The starting design was an 89-residue helical minibinder that laid its first two helices against a hydrogenase maturation protease from Gammaproteobacteria. All structures and binding outcomes described here were computed, not measured.

Target sequence: MVRSAHPTPMSHKSILILGVGSPFGADRLGWQAVAALERQSLAAQFPDLDIRFEQSDRPGSRLLTLLGQADAAIIIDAMRAGLPAGSVRRFAVDELDAESGLMSTHGFGVADALALGQALGGLPGEMVVVGIEMGEGELAVESQAALLELVQGELGRM

Starting binder: PPYTEEEAEEMIEDLMEEYMRELRRAFERLMAQGASDDELLRQADKIFGFLIRELVALGVVDEDDEELIDEIREEYEVKRRRLLRELRR

Structure prediction before any mutation:
């Protein structure tokens, strides 16, 4: 008897690591962050997770389509939290307020997209947002290291 | 304006289609929970607000262009009514 037991990759928990960038600003920190993380062989470190990396040029309804395909998500975006440039900070979804201006927003930011998703339903049950404090230039090596350590910690809890 | 008229129209239709897919999912959930037609309409009105805010943020729609916003609202309402009719079959 042939037991063609090919459980699809869908038996693994699917994780979306999503970088959000601004189409108008010079600040592409979310995209730079995802690119840096992709180079780190995270899939090998977490073989029980199905990790997908995406970049988005806006946090609108497209974000919700991507999120709806995942069991959990880590959303990476630029922030203005008054910290030293390149500081990396974790936020739970309920810590985000679209009116606070913490995330990079121009009338429709990550907080707005998550509010839309809550209104519609269907958001992943596990989500975190990672902010990277805006500064001049590209994402520094020290910030990349801090980001990696934070993301590895989150993936370990998923 | 950063977009031609043709580009803006295409972006509006593309975003409208995305929103209608998400609204369908929301209606299915709310109807399964026993939501009234009034609750469905209130939800649809709230979702339309997000659609306009996103179009404005993209630079596709000027928030002061009341004629264009009214045209988008009319199309949205036609599609929402058709959606609800389909789901009630």
């Amino acid at each position: 008897m042939v037991r063609s037991a090919h459980p699809t990759p869908m038996s693994h928990k699917s994780i979306l690591i999503l970088g959000v960038g601004s189409p108008f600003g010079a600040d592409r920190l979310g995209w730079q962050a995802v690119a840096a993380l992709e180079r780190q062989s995270l899939a090998a470190q977490f073989p029980d997770l199905d990790i997908r990396f995406e970049q988005s040029d806006r946090p609108g309804s497209r974000l919700l389509t991507l999120l709806g395909q995942a069991d959990a998500a880590i959303i990476i975006d630029a922030m203005r939290a008054g910290l030293p440039a390149g500081s990396v900070r974790r936020f739970a979804v309920d810590e985000l307020d679209a009116e606070s201006g913490l995330m990079s927003t121009h009338g429709f930011g990550v907080a707005d997209a998550l509010a839309l998703g809550q209104a519609l339903g269907g958001l992943p049950g596990e989500m975190v947002v990672v902010g990277i404090e805006m500064g001049e230039g590209e994402l520094a090596v020290e910030s990349q290291a801090a980001l990696l350590e934070l993301v590895q910690g989150e993936l370990g809890r998923m | 304006p950063p977009y031609t008229e043709e580009e803006a129209e295409e972006m509006i239709e593309d975003l409208m289609e995305e929103y209608m897919r998400e609204l369908r999912r929301a209606f299915e959930r709310l109807m399964a929970q026993g939501a009234s037609d009034d609750e469905l309409l209130r939800q649809a009105d709230k979702i339309f607000g997000f659609l306009i805010r996103e179009l404005v943020a993209l630079g596709v729609v000027d928030e002061d262009d009341e004629e264009l916003i009214d045209e988008i609202r009319e199309e949205y309402e036609v599609k929402r009514r058709r959606l609800l009719r389909e789901l009630r079959r």

On binder helix 1, Glu18 formed a salt bridge with target Arg58, while Glu22, Ala26 and Arg29 gathered around target Leu120. On helix 2, Ile47 and Phe50 covered a hydrophobic patch including target Phe108, Leu116 and Leu120, and Arg53 paired with target Asp112. Each round made swaps in the best design so far, the incumbent.

In round 1, the Glu17Gly/Glu22Leu/Arg25Gln/Glu54Gln variant showed better predicted binding and became the incumbent. Leu22 kept the contact with target Leu120 and added Ser61 and Leu64, plausibly suiting this leucine-rich surface better than a carboxylate. Gln25 gained a hydrogen bond to target Thr65. Gln54 stayed on target Phe108 but lost the glutamate's bond to the Ser61 backbone, and binder position 17 remained outside the interface. No swap could be credited alone.

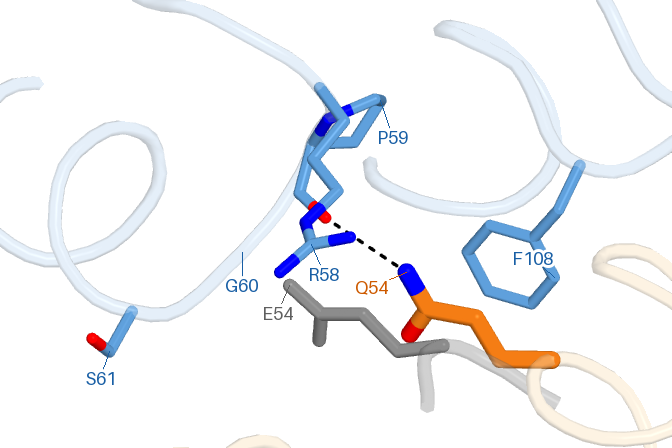
Glu54Gln, with the old side chain gray, the new one orange, and target residues including Gly60, Ser61 and Phe108 blue. Throughout, dashed lines are the polar contacts of just the one model drawn; some don't hold up in repeat predictions, and the text doesn't count them.

Round 2 set Glu18Asn/Phe50Met against the incumbent, and its predicted binding was far inferior. Glu18 had hydrogen-bonded to the backbone of target Ser61, and Phe50 had rested on target Phe108, Ala115 and Leu116. Shortening one and removing the other's ring may have loosened both helices, but the variant could not be placed reliably.

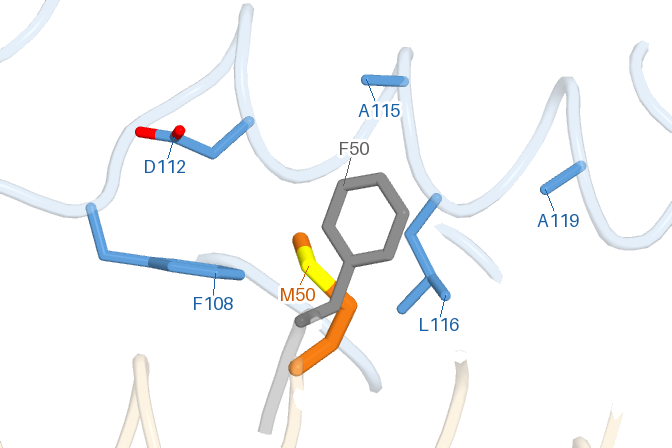
Phe50Met beside target Phe108, Ala115 and Leu116.

In round 3, Arg53Asp/Gln54Met in the binder was predicted to weaken binding greatly. No dependable complex emerged. Arg53 had formed a salt bridge with target Asp112, so aspartate presumably replaced attraction with repulsion, while methionine altered a contact with target Phe108.

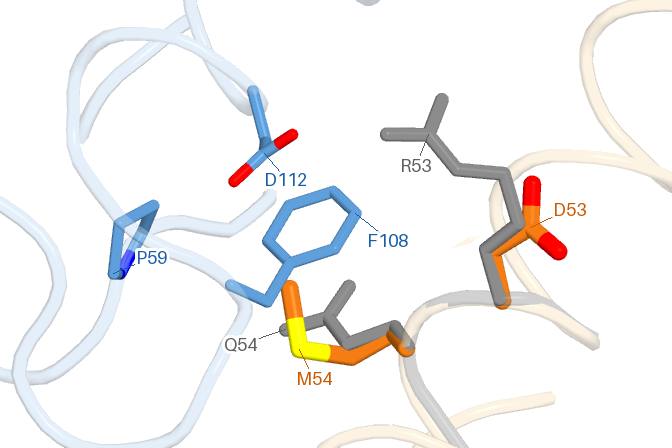
Arg53Asp/Gln54Met, laid onto the earlier pose, near target Pro59, Phe108 and Asp112.

Round 4 brought Tyr19Phe/Gln43Tyr/Gln54Arg: predicted binding went down sharply. The original side chains had met target Leu116, the Ala119 backbone and Phe108, respectively. Extra bulk at binder position 43 or a positive charge near target Arg58 could have interfered, though the pose was too uncertain to tell.

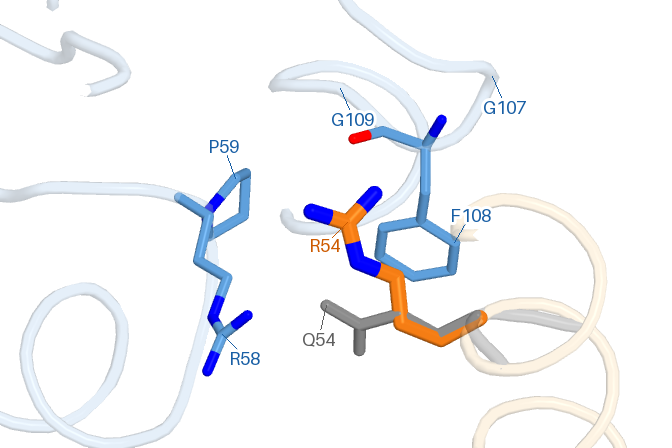
Gln54Arg, superimposed on the earlier pose, near target Arg58, Pro59 and Phe108.

Computationally, the round 5 binder carrying Glu18Thr/Gln43Phe/Phe50Thr bound much less favorably than the incumbent. It found no convincing placement. Phenylalanine could not reproduce the hydrogen bond from Gln43 to target Ala119, and the short, β-branched threonines probably lacked the reach of Glu18 and Phe50.

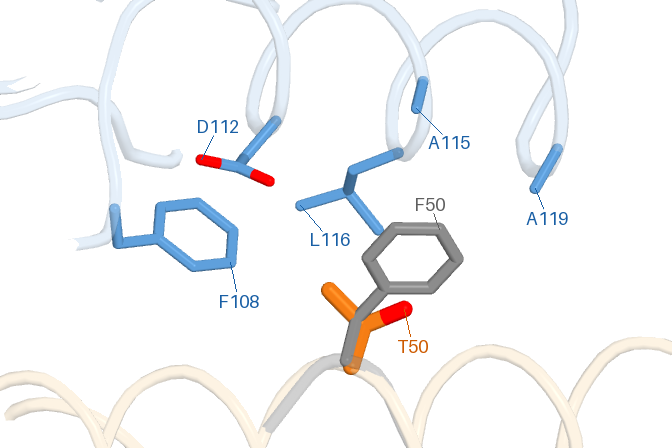
Phe50Thr, laid onto the earlier pose, facing target Phe108, Ala115 and Leu116.

In round 6, the Gln25Met/Lys46Met/Ile47Val/Gln54Phe variant showed much poorer predicted binding. Met46 added target Leu120, and Phe54 reached target Arg58 and Pro59. However, the smaller Val47 withdrew from target Leu116 and Ala119, and hydrogen bonds to target Thr65 and Ala119 disappeared. New nonpolar contacts apparently could not offset these losses.

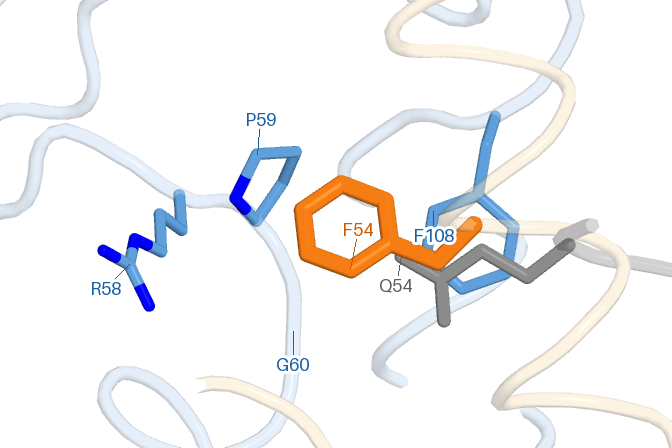
Gln54Phe beside target Arg58, Pro59, Gly60 and Phe108.

Round 7 compared Arg21Asp/Leu30Ala/Gln54Ser with the incumbent, and its modelled binding was inferior. Binder positions 21 and 30 had contributed little direct contact, but the short Ser54 now only grazed target Phe108. Hydrogen bonds to the backbone of target Ser61 and Ala119 also vanished, suggesting a generally looser fit.

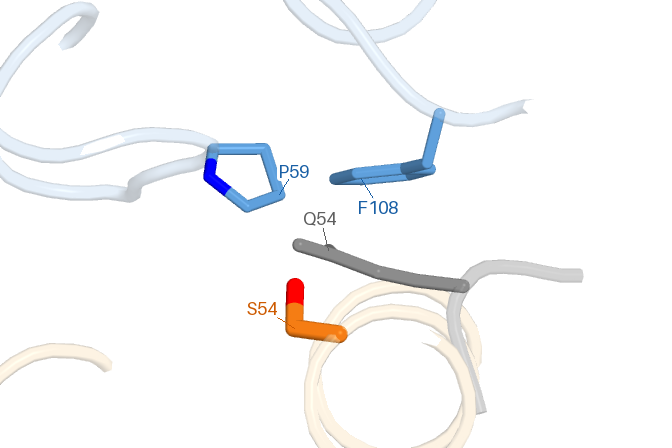
Gln54Ser near target Pro59 and Phe108.

In round 8, Glu18Leu/Phe50Glu was predicted to weaken binding severely. The binder adopted a different pose, in which Leu18 reached target Leu64, Leu116 and Leu120 while Glu50 made no lasting contact. The cost of burying a carboxylate where the aromatic ring had sat offered a likely explanation.

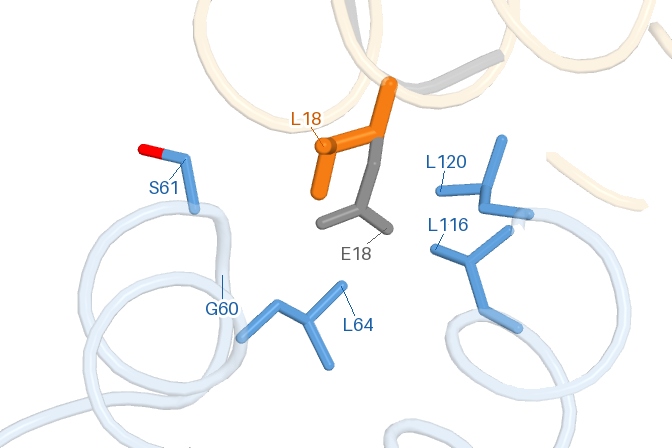
Glu18Leu, with the old binder laid onto the new pose, near target Leu64, Leu116 and Leu120.

Round 9 brought Leu22Phe/Gln25Ser: predicted binding went down. Phe22 extended to target Leu116, but binder Ile47 lost that same partner, and Ser25 failed to keep the hydrogen bond to target Thr65. The larger ring seemed mainly to redistribute the packing.

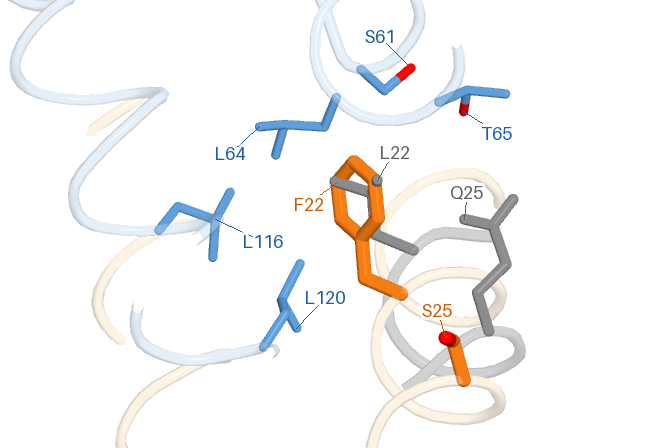
Leu22Phe/Gln25Ser facing target Leu64, Thr65, Leu116 and Leu120.

Computationally, the round 10 binder carrying Tyr19Ser/Tyr76Phe bound more favorably than the incumbent and replaced it. Ser19 gave up the tyrosine's contact with target Leu116 and merely brushed Ser61, while binder position 76, on helix 3, stayed clear of the target. Elsewhere, Glu18 settled against target Arg62 and Gln25 against target Thr65. Removing bulk may have let helix 1 reseat, although the two swaps were not separated.

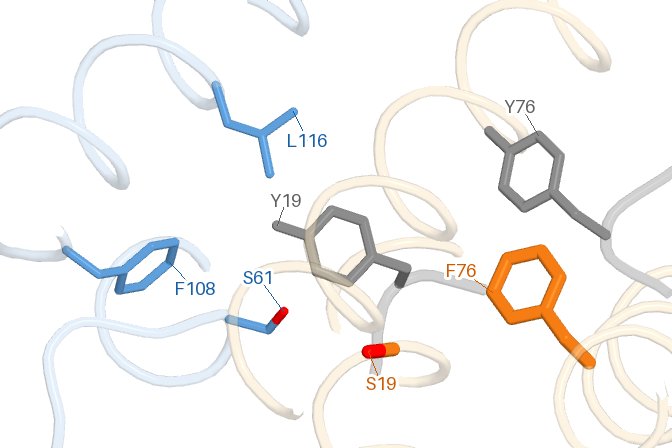
Tyr19Ser/Tyr76Phe with target Ser61, Phe108 and Leu116.

In round 11, the Arg21Ser/Leu22Ile/Ile47Arg/Phe50Tyr variant showed far poorer predicted binding. Its position on the target was unresolved. Leu22 and Ile47 had both met target Leu120, and Phe50 had lain among target Gly60, Phe108, Ala113 and Leu116. A charge and a hydroxyl were plausibly hard to accommodate in this largely nonpolar region.

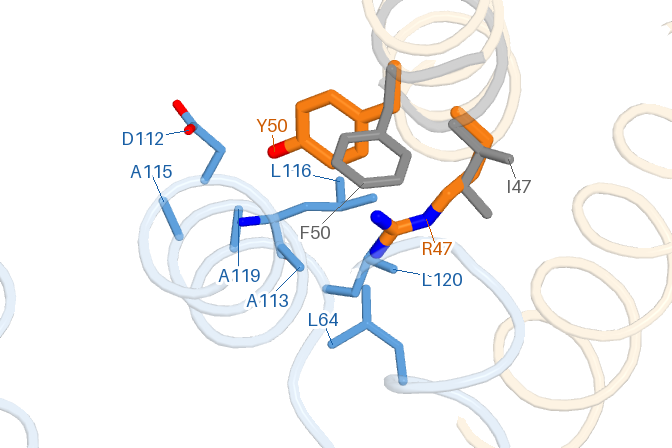
Ile47Arg/Phe50Tyr, overlaid on the earlier pose, near target Ala113, Leu116 and Leu120.

Round 12 set Met11Leu/Leu15Ile/Arg21Asp against the incumbent; its predicted binding was superior, and all three swaps were carried forward. Leu11 lost the methionine's contact with target Phe24, Ile15 stayed on target Arg58, and Asp21, like the arginine, only skimmed target Thr65. These contacts did not explain the gain. It may have been indirect, since new hydrogen bonds joined Gln54 to target Ser61 and the Leu22 backbone to target Thr65.

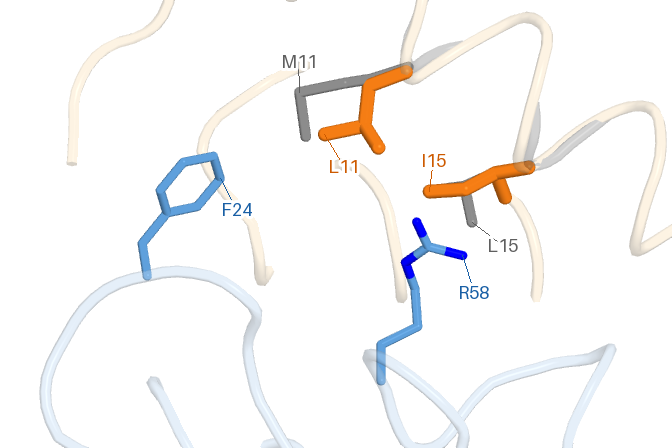
Met11Leu/Leu15Ile beside target Phe24 and Arg58.

In round 13, Ile15Glu/Ser19Thr/Gln54Trp in the binder weakened modelled binding. Thr19 hydrogen-bonded to target Ser61, whereas Trp54 lost its bond there and spread as far as target Pro23 and Phe24. Glu15 formed a salt bridge with target Arg58, but binder Glu18 lost its own, suggesting that the two acids competed for one partner.

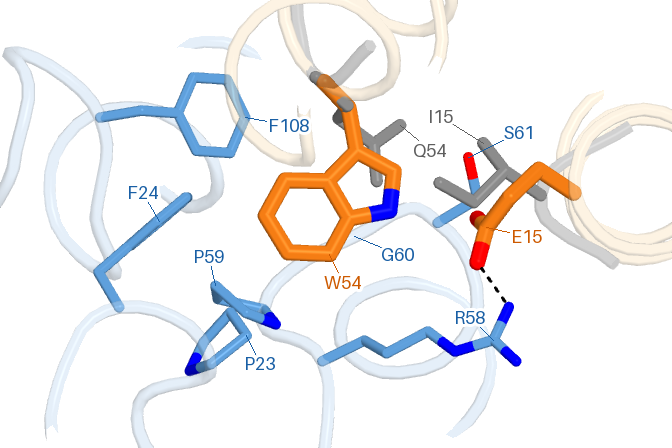
Ile15Glu/Gln54Trp with target Pro23, Phe24, Arg58 and Phe108.

Round 14 brought Asp21Phe/Ala57Pro: predicted binding fell steeply. Phe21 remained at the fringe of target Thr65, and Pro57 touched target Phe108 as alanine had, so the contacts explained little. Proline cannot donate a backbone hydrogen bond and may have strained helix 2.

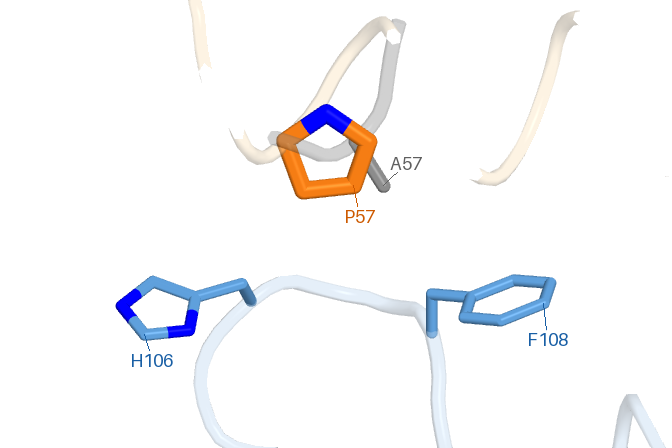
Ala57Pro near target His106 and Phe108.

Computationally, the round 15 binder carrying Ile15Gln/Arg29Leu/Leu58Phe bound far less favorably than the incumbent. No trustworthy pose was obtained. Binder Ile15 and, marginally, Leu58 had touched target Arg58. Arg29 had hydrogen-bonded to the backbone of target Leu120 and Gly121, an attachment at the end of a target helix that a leucine side chain could not supply.

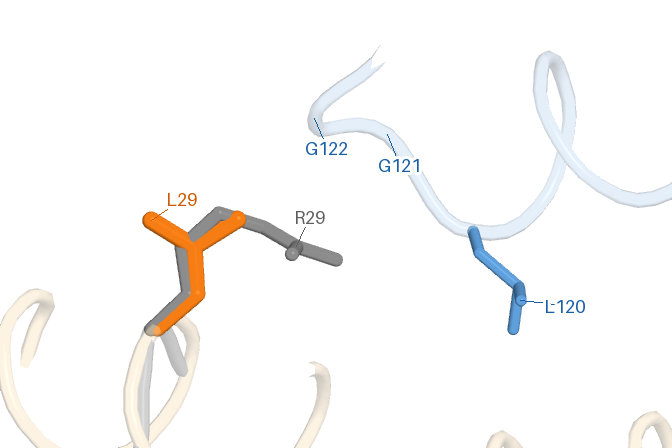
Arg29Leu, laid onto the earlier pose, beside target Leu120, Gly121 and Gly122.

In round 16, the Asp21Ser/Phe50Met variant showed poorer predicted binding. Ser21 remained peripheral. Met50 kept target Gly60, Phe108 and Leu116 and exchanged Ala113 for Ser61 and Leu64, while binder Ala57 slipped off target Phe108. A flexible chain probably filled this site less well than a rigid ring, though the swap was never tested alone.

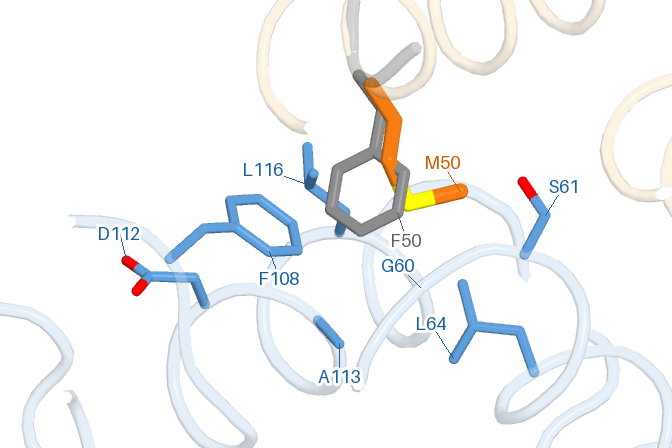
Phe50Met among target Leu64, Phe108, Ala113 and Leu116.

The best design overall combined the swaps of rounds 1, 10 and 12. It was predicted to bind far better than the start, with a confidently modelled interface.

Final binder: PPYTEEEAEELIEDIMGESMDLLRQAFERLMAQGASDDELLRQADKIFGFLIRQLVALGVVDEDDEELIDEIREEFEVKRRRLLRELRR

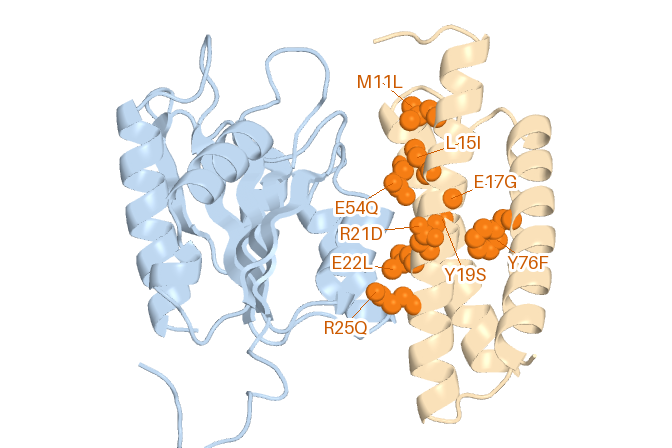
The final complex, with the target pale blue, the binder pale orange and side chains that differ from the start as orange spheres.

The predictions favored a hydrophobic center on the binder: Phe50 against target Phe108 and Leu116, Leu22 and Ile47 around target Leu120, and a small Ala57 beside target Phe108. Around it they favored long polar side chains with definite partners. Glu18 and Arg53 paired with target Arg58 and Asp112, Gln25 and Gln54 hydrogen-bonded to target Thr65 and Ser61, and Arg29 held the target backbone at Leu120 and Gly121. An aliphatic residue at binder position 15 and a small one at 19 suited this arrangement.

Because swaps always came in groups, preferences at single positions remained inferences. With that caution, the predictions argued against replacing binder Phe50, putting charge in the hydrophobic center, removing the flanking salt bridges and hydrogen bonds, or placing proline in helix 2. They also disfavored designs with an aromatic residue at binder position 54, even though it touched more of the target than glutamine did.